# Fitting a helical minibinder to a DUF2325 domain

How can a small helical protein hold on to a surface that mixes aromatic rings, exposed backbone and charged side chains? Covering nonpolar groups releases water, but any polar group covered along with them needs a new partner, and each charge has neighbours to attract or repel. That is the problem posed by this site on a DUF2325 domain-containing protein from Nitrosomonadaceae. All structures and binding effects described here are inferred by computation, not observed in experiments.

The target sequence is: MTALIVGGDYTQTLKRELLAYGLRRVEHWDGRQPRFAKRPIPNSARLVVILYDFVSHSVANALKQQANKNGVPLVFCRGSTHELRRKLESMELSRLPCHRLR

The starting binder, 86 residues long, is: SEEEIIRLLLELERLLESALRKVRSGEADSDEILKMLSEAGKLFSKIEKAMEKSGDVSPEVKRMREILEEKMDVFAEEAEEVYNNN

This is the structural model for those sequences.
Amino acid sequence: MTALIVGGDYTQTLKRELLAYGLRRVEHWDGRQPRFAKRPIPNSARLVVILYDFVSHSVANALKQQANKNGVPLVFCRGSTHELRRKLESMELSRLPCHRLR
Amino acid sequence: SEEEIIRLLLELERLLESALRKVRSGEADSDEILKMLSEAGKLFSKIEKAMEKSGDVSPEVKRMREILEEKMDVFAEEAEEVYNNN
């Protein structure tokens, strides 16, 4: 089970938060490079986190279309661990297959 | 630089009020949602940098920032729901 973080320059604290929540892997994409608008999300993706201050519209919209088509939840985050933790807790029963996996 | 911080906070408040109204009314399409989120995020980042540089901001300015941060979180949650359903 993979989370995809899109955007941001320093995502290590966000990666730790997602891993602590129970995802097994976190992948990070720059979000400003146009090639990511055409890059398929990983087959193992179970969550897409868009750091909305750091992503182009074309990348965000393309990822939304992929996420919707594959039934993968997509969330907005400005990049704080507190914000992400709150969001994960509010959605865990409806969006992730298992919470708190290690 | 407290005057600049207050100006930015007031600008963010106006943006969030307009943005929330548009999201709740269903007027905003996906590109407008992303634009409003980006504008709010950029303003918030500017505020954080300005407060960091100032180093000595009044408790009232800190309270304004906290209030608008919560409003921004509400906006982001509602925008996310509409964006995913668009």
């Amino acid at each position: 089970m993979t989370a995809l973080i899109v955007g941001g320059d320093y995502t290590q604290t966000l990666k730790r938060e997602l891993l602590a929540y129970g995802l097994r892997r976190v992948e990070h994409w720059d979000g400003r490079q146009p090639r990511f608008a055409k890059r398929p999300i990983p087959n193992s993706a179970r969550l897409v986190v868009i750091l909305y201050d750091f992503v182009s519209h074309s990348v965000a919209n393309a990822l939304k279309q992929q996420a919707n088509k594959n039934g993968v939840p997509l969330v907005f985050c400005r990049g704080s661990t507190h914000e992400l933790r709150r969001k994960l807790e509010s959605m865990e029963l409806s969006r992730l297959p298992c919470h708190r996996l290690r | 630089s407290e005057e600049e911080i207050i100006r930015l906070l007031l600008e963010l408040e106006r943006l969030l009020e307009s943005a929330l109204r548009k999201v709740r009314s269903g007027e905003a399409d996906s590109d407008e949602i992303l634009k409003m989120l980006s504008e709010a995020g950029k303003l918030f980042s500017k505020i954080e940098k300005a407060m960091e540089k100032s180093g000595d901001v009044s408790p009232e300015v800190k309270r304004m920032r906290e209030i608008l941060e919560e409003k921004m979180d509400v906006f982001a949650e509602e925008a996310e729901e509409v964006y995913n359903n668009n």

The binder faces the target with its second and third helices. Each trial makes one or more mutations in the running best, initially the starting design, and is compared with it.

## Polar contacts of helices 2 and 3

What happens when lysine 42 goes to leucine and serine 45 to aspartate, both in helix 2? Predicted binding is greatly reduced, and the starting design remains the running best. Beforehand, the binder's Lys42 hydrogen bonds through its backbone to Asp53 in a target loop, which Ser45 only grazes. The variant cannot be placed reliably on the target, so its contacts are unknown. Leucine retains the backbone atoms, but the pair removes a positive charge and adds a negative one near an aspartate. Repulsion is a plausible cause, though neither mutation is tested alone.

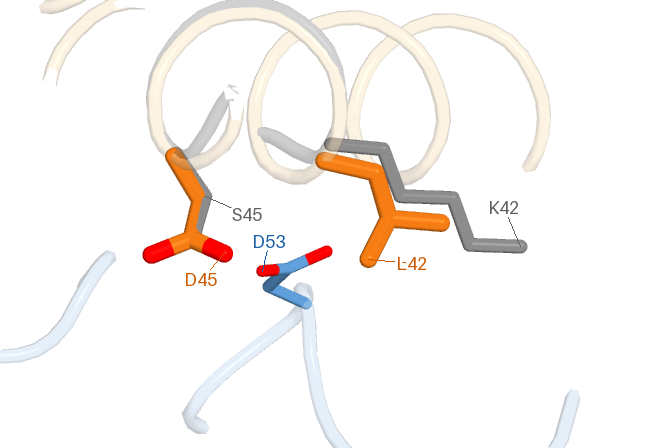
Lysine 42 to leucine and serine 45 to aspartate near the target's Asp53, with the variant laid onto the earlier pose, old side chains in gray, new ones in orange and target residues in blue. The close-ups each come from a single predicted structure, whose polar contacts are dashed; the description keeps to bonds found in a majority of the models.

How does asparagine 84 to leucine, at the end of helix 3, fare? The calculation strongly disfavors it, and it is dropped. The binder's Asn84 hydrogen bonds through its own backbone to the target's Asn68, and through its side chain to the backbone of Leu74 in a target strand. With leucine, no dependable complex emerges. Leucine is similar in size but has no amide, so it probably leaves the strand's polar backbone without a partner.

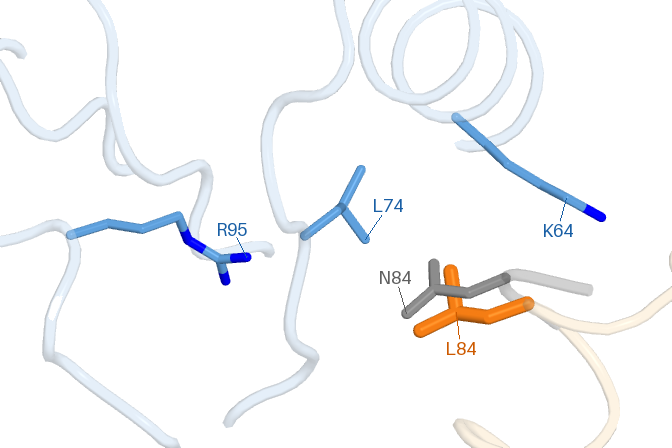
Asparagine 84 to leucine, with the target's Lys64, Leu74 and Arg95.

What does glutamate 77 to aspartate do in helix 3? Predicted binding is improved, and this variant becomes the running best. The binder's Glu77 forms a salt bridge with Arg86 on a target helix, whereas Asp77 pairs with both Arg86 and Lys87. The charge is the same, but the side chain is one methylene shorter, which appears to position the carboxylate where both positive groups can reach it.

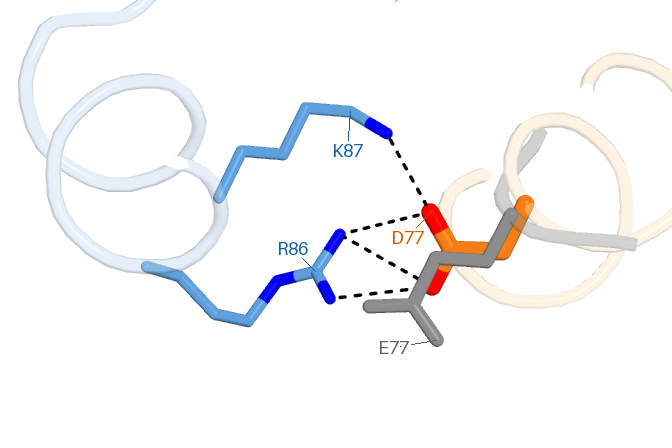
Glutamate 77 to aspartate, beside the target's Arg86 and Lys87.

## Around the target's His57, Tyr52 and Phe76

What follows from leucine 34 to asparagine, in helix 2? The modelled interface deteriorates sharply, so the leucine is kept. The binder's Leu34 nestles against the target's His57, Ala60 and Phe76, spanning a helix and a strand. The asparagine variant finds no convincing position on the target. An amide likely covers this largely nonpolar patch poorly, and it would have to give up water to sit there.

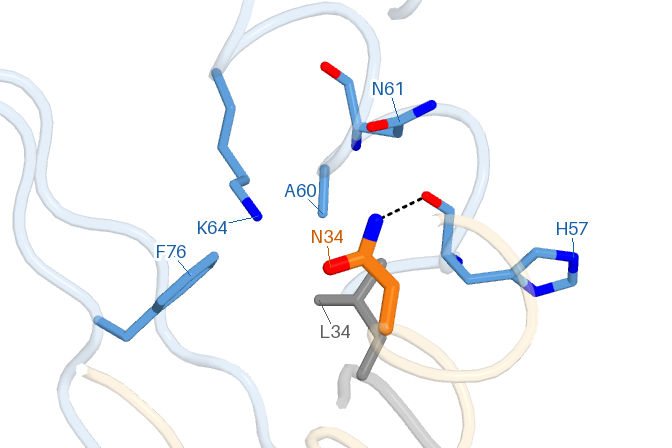
Leucine 34 to asparagine, with the target's His57, Ala60, Asn61, Lys64 and Phe76.

And lysine 35 to serine, one position along? This mutation is favored by the calculation and joins Asp77 in the running best. The binder's Lys35 merely brushes the target's His57, while Ser35 hydrogen bonds to it. A short hydroxyl side chain can donate or accept a hydrogen bond and has little flexibility to lose, which may suit the histidine ring better than a long, charged lysine.

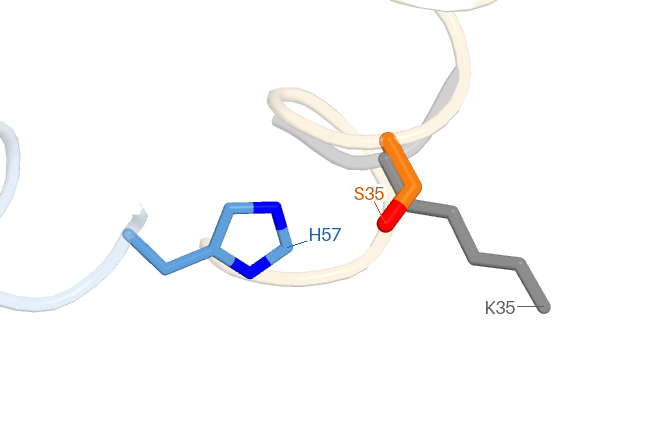
Lysine 35 to serine, next to the target's His57.

What comes of glycine 41 to histidine in helix 2, together with alanine 79 to leucine in helix 3? Predicted binding falls steeply, and neither is retained. The binder's Gly41 lies in glancing contact with the target's Tyr52 and Asp53, as does Ala79 with the target's Phe76. No trustworthy arrangement is found for the variant. Both mutations add bulk, so crowding is a reasonable guess, although either could be responsible. Light contact by a small residue need not mean there is room for a larger one.

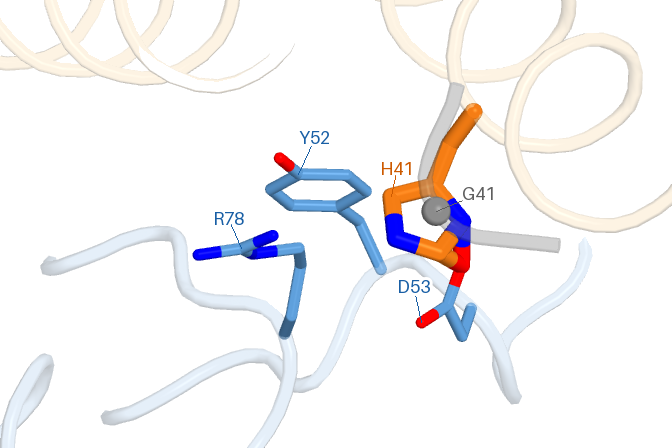
Glycine 41 to histidine, with the target's Tyr52, Asp53 and Arg78.

Does lysine 49 to arginine, farther along helix 2, make a difference? Predicted binding is essentially unchanged, and the running best keeps its lysine. Neither side chain makes lasting contact with the target. Exchanging one positive group for another away from the interface gives the target little to respond to.

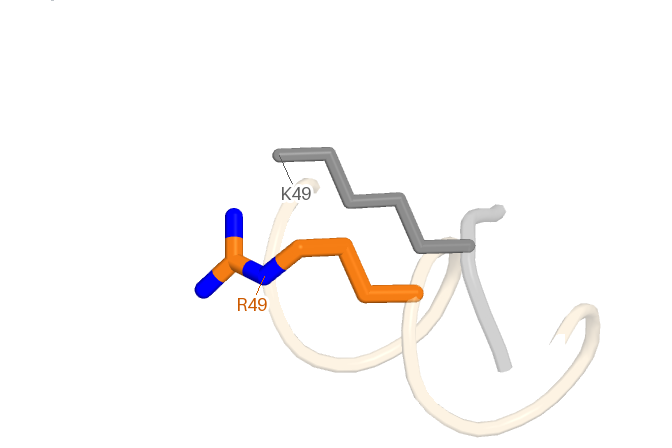
Lysine 49 to arginine, with no target residue close enough to be drawn.

What is the effect of tyrosine 83 to glutamine, in helix 3? It is heavily disfavored by the calculation and is discarded. The binder's Tyr83 rests against the target's Lys64 and Phe76. Its hydroxyl hydrogen bonds to the target's Asn61 and to the backbone of Ala60 and Asn61, while its own backbone bonds to Lys64. With glutamine, the binder's placement becomes uncertain. Glutamine can form hydrogen bonds, but it probably cannot replace a broad ring that covers nonpolar surface while holding a polar tip at the required distance.

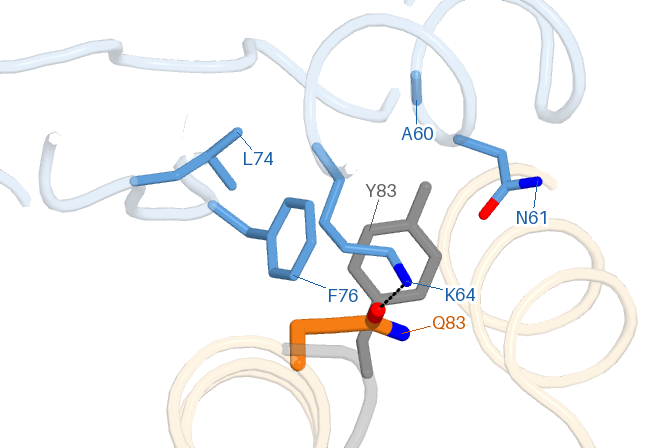
Tyrosine 83 to glutamine, with the target's Ala60, Asn61, Lys64, Leu74 and Phe76.

## The charged patch and neighbouring loops

How does the design respond to aspartate 73 to asparagine plus alanine 76 to valine, both in helix 3? The modelled interface improves, and both mutations enter the running best. The binder's Asp73 has a salt bridge to the target's Arg78 but also lies close to the target's negatively charged Glu83. Asn73 gives up the bridge, escapes the like-charge pairing and still leans against the target's Arg86. The binder's Ala76 only skims the target's Tyr52 and Phe76, whereas Val76 sits firmly against Tyr52. Meanwhile, the binder's Glu48 replaces Glu69 as a salt-bridge partner of Arg78. Reduced repulsion and closer packing could each help, and this trial cannot separate them.

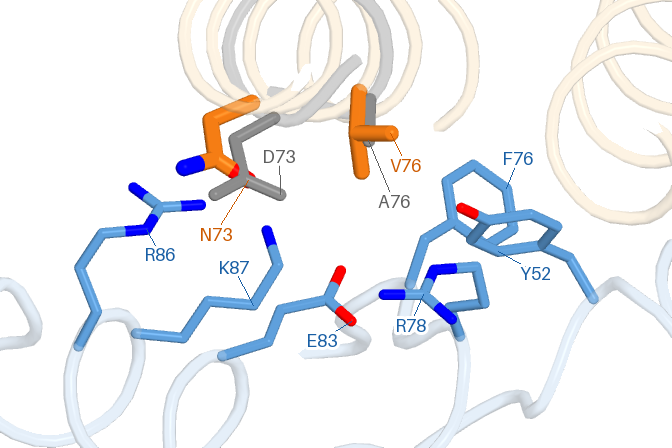
Aspartate 73 to asparagine and alanine 76 to valine, with the target's Tyr52, Phe76, Arg78, Glu83, Arg86 and Lys87.

What about isoleucine 33 to valine in helix 2, with aspartate 77 to asparagine in helix 3? Predicted binding is reduced, so the running best stands. The binder's Ile33 has no persistent contact with the target, and Val33 just reaches the target's Phe76. Asn77 trades the salt bridges to the target's Arg86 and Lys87 for a hydrogen bond to Lys87. Elsewhere, the binder's Asn73 loses its contact with Arg86, and Tyr83 gains one with the target's Leu74. Losing the charge at position 77 is the likelier explanation, but the valine may contribute. Unlike position 73, this position shows no like-charge conflict for an amide to relieve.

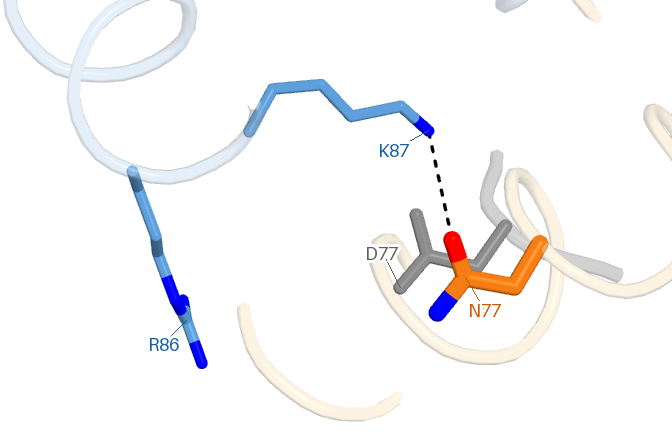
Aspartate 77 to asparagine, beside the target's Arg86 and Lys87.

How does serine 45 to arginine, in helix 2, turn out? Predicted binding stays about level, and the mutation is not adopted. The binder's Ser45 lightly touches the target's Asp53 and Arg78, while Arg45 lies against Asp53 and forms a salt bridge with it. The target's Arg78 also switches from the binder's Glu48 back to Glu69. The contacts do not explain the absence of a gain, though an exposed ion pair may only repay the cost of shedding water and ordering a long side chain.

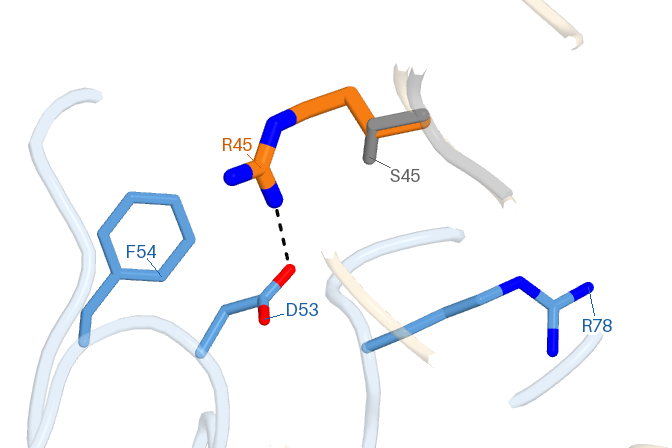
Serine 45 to arginine, with the target's Asp53, Phe54 and Arg78.

What if serine 45 to arginine is combined with serine 38 to glycine, also in helix 2? Again the calculation shows no real preference, and both serines stay. The binder's Gly38, like Ser38, makes only marginal contact with the target's Tyr52 and Asp53. Arg45 pairs with Asp53 and now rests on the target's Phe54. The target's Arg78 again exchanges the binder's Glu48 for Glu69, and it gains a hydrogen bond from Asn73. Taken with the previous trial, this suggests that the hydroxyl at position 38 matters little, and that added contacts here need not strengthen predicted binding.

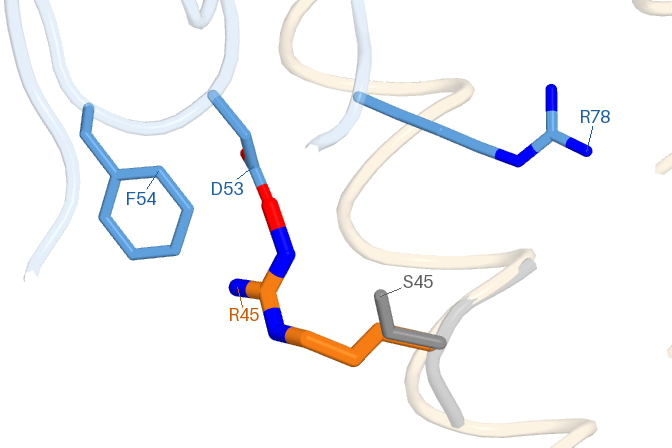
Serine 45 to arginine in the variant that also carries Gly38, with the target's Asp53, Phe54 and Arg78.

## The face around the target's Phe76

What results from serine 30 to tryptophan in helix 2 and tyrosine 83 to valine in helix 3? The modelled interface deteriorates greatly, and the pair is set aside. The binder's Ser30 hydrogen bonds to the target's Lys64, whereas Trp30 spreads over the target's Ala60, Asn61, Lys64 and Phe76, much of the area the tyrosine contacted. Val83 still touches Lys64 and Phe76, and its backbone bonds to the target's Asn68, but the tyrosine's hydrogen bonds are gone.

The effects reach further. The binder's Leu34 loses contact with the target's Phe76, and Val76 with the target's Tyr52. The binder's Asn84 loses its bond to Asn68 while settling against the target's Leu74. A ring supplied from elsewhere apparently does not replace the tyrosine and may disturb nearby packing, though the blame cannot be divided between the mutations.

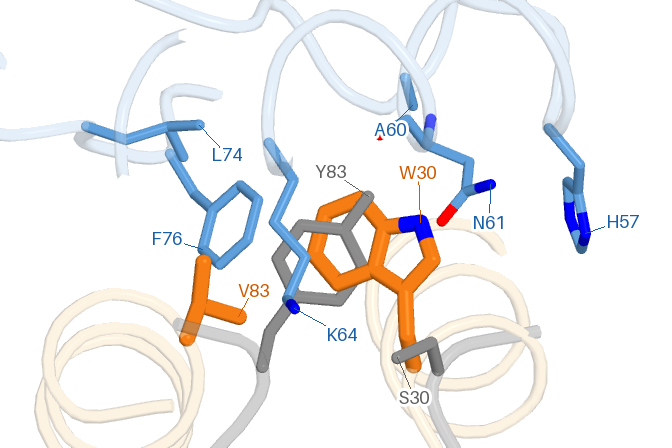
Tyrosine 83 to valine and serine 30 to tryptophan, with the target's His57, Ala60, Asn61, Lys64, Leu74 and Phe76.

How does leucine 37 to lysine, in helix 2, compare? Predicted binding is much reduced, so Leu37 remains. This binder residue fits against the rings of the target's Tyr52 and Phe76, and the lysine variant yields no credible docked structure. Lysine has a hydrocarbon stem, but it lacks leucine's branching and ends in a charge that is probably costly to bury here.

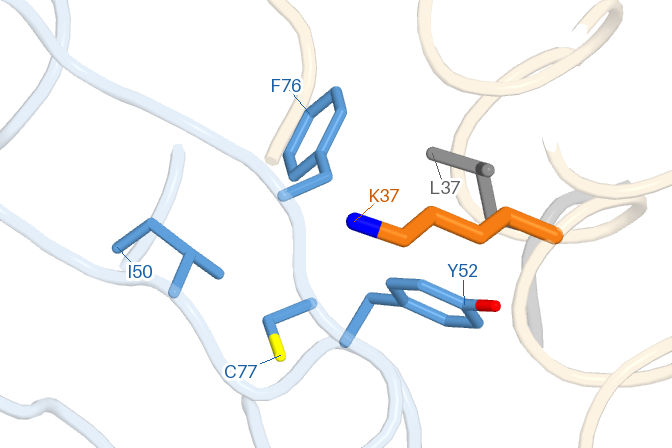
Leucine 37 to lysine, with the variant laid onto the earlier pose beside the target's Ile50, Tyr52, Phe76 and Cys77.

What happens with leucine 37 to isoleucine in helix 2, alongside tyrosine 83 to histidine in helix 3? The calculation disfavors the pair by a wide margin, leaving the running best as it is. The binder's Leu37 and Tyr83 both normally contact the target's Phe76, but the variant's position is too uncertain to assign contacts. Isoleucine branches closer to the backbone than leucine, and histidine may be too short to make the tyrosine's hydrogen bonds to the target's Ala60 and Asn61. Since changing Tyr83 is costly in the other trials too, isoleucine's own effect remains open.

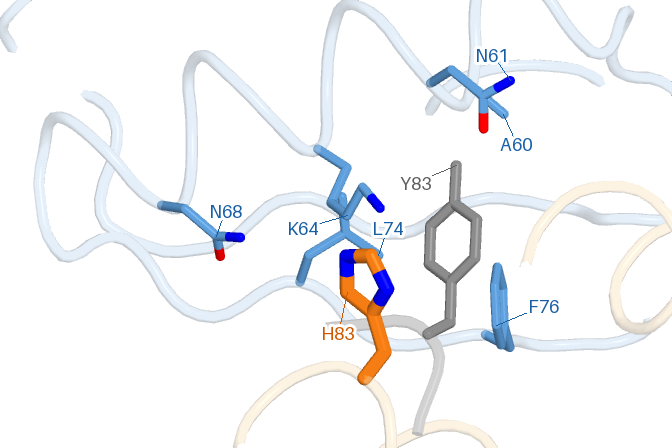
Tyrosine 83 to histidine, with the variant laid onto the earlier pose beside the target's Ala60, Asn61, Lys64, Asn68, Leu74 and Phe76.

What does leucine 34 to asparagine do now that the binder also carries Ser35, Asn73 and Val76? Once more, predicted binding is greatly reduced and the mutation is rejected. The binder's Leu34 still lies against the target's His57, Ala60 and Phe76, and without it no reliable complex is obtained. Gains elsewhere do not seem to compensate for a polar group on this patch.

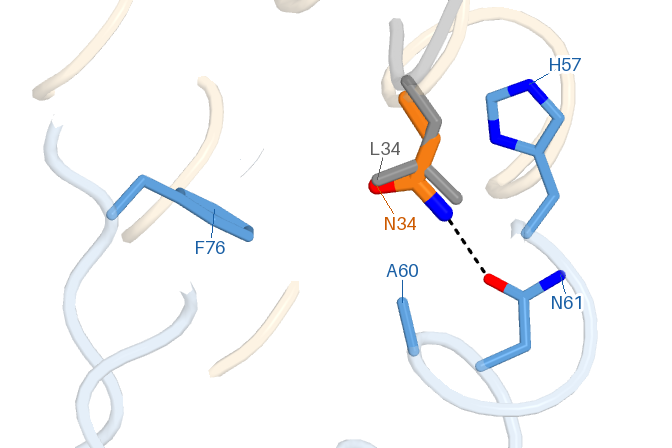
Leucine 34 to asparagine in the later design, with the target's His57, Ala60, Asn61 and Phe76.

## The interface as a whole

The overall best design carries lysine 35 to serine, aspartate 73 to asparagine, alanine 76 to valine and glutamate 77 to aspartate. Its predicted binding is greatly improved over the start, and its interface is modelled with confidence.

Its sequence is: SEEEIIRLLLELERLLESALRKVRSGEADSDEILSMLSEAGKLFSKIEKAMEKSGDVSPEVKRMREILEEKMNVFVDEAEEVYNNN

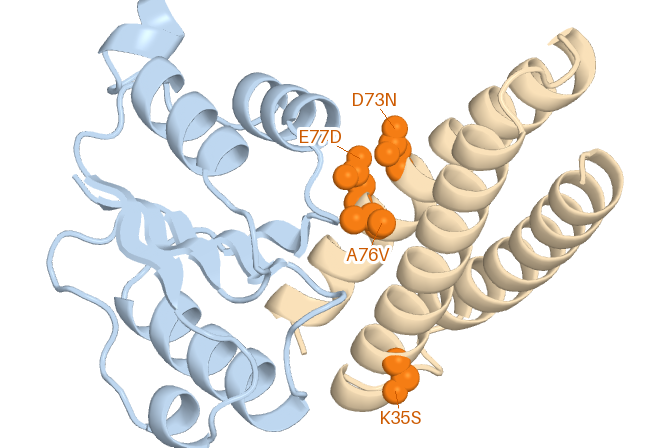
The final complex, with the target in pale blue, the binder in pale orange and the side chains that differ from the start as orange spheres.

The predictions favor a binder that covers the target's Phe76 and its neighbours with closely fitting side chains. Leu34 and Leu37 provide nonpolar cover, Val76 meets the target's Tyr52, and Tyr83 combines ring packing with hydrogen bonds to the target's Ala60 and Asn61. The binder's Asn84 supplies an amide for the target's strand backbone. Glu80, which no trial changes, bonds to the same strand and pairs with the target's Lys87.

Around this centre, the predictions favor a short acid at binder position 77, facing the target's Arg86 and Lys87. Neutral Asn73 near the target's Glu83 is favored in combination with Val76, while the binder's Phe44 and Glu48 engage the target's Arg78. Serine is preferred to lysine at position 35, although its hydrogen bond is not evident in the final model, where the binder's Asp31 bonds to the target's His57 and Asn61, and Ser30 to Lys64.

The calculations argue against polar or charged replacements for Leu34 and Leu37, giving up Tyr83, and a nonpolar residue at position 84. Less certainly, because the mutations come in pairs, they discourage bulk at positions 41 and 79, extra negative charge near the target's Asp53, and neutralizing Asp77. Arginine at position 45 or 49 offers no predicted advantage.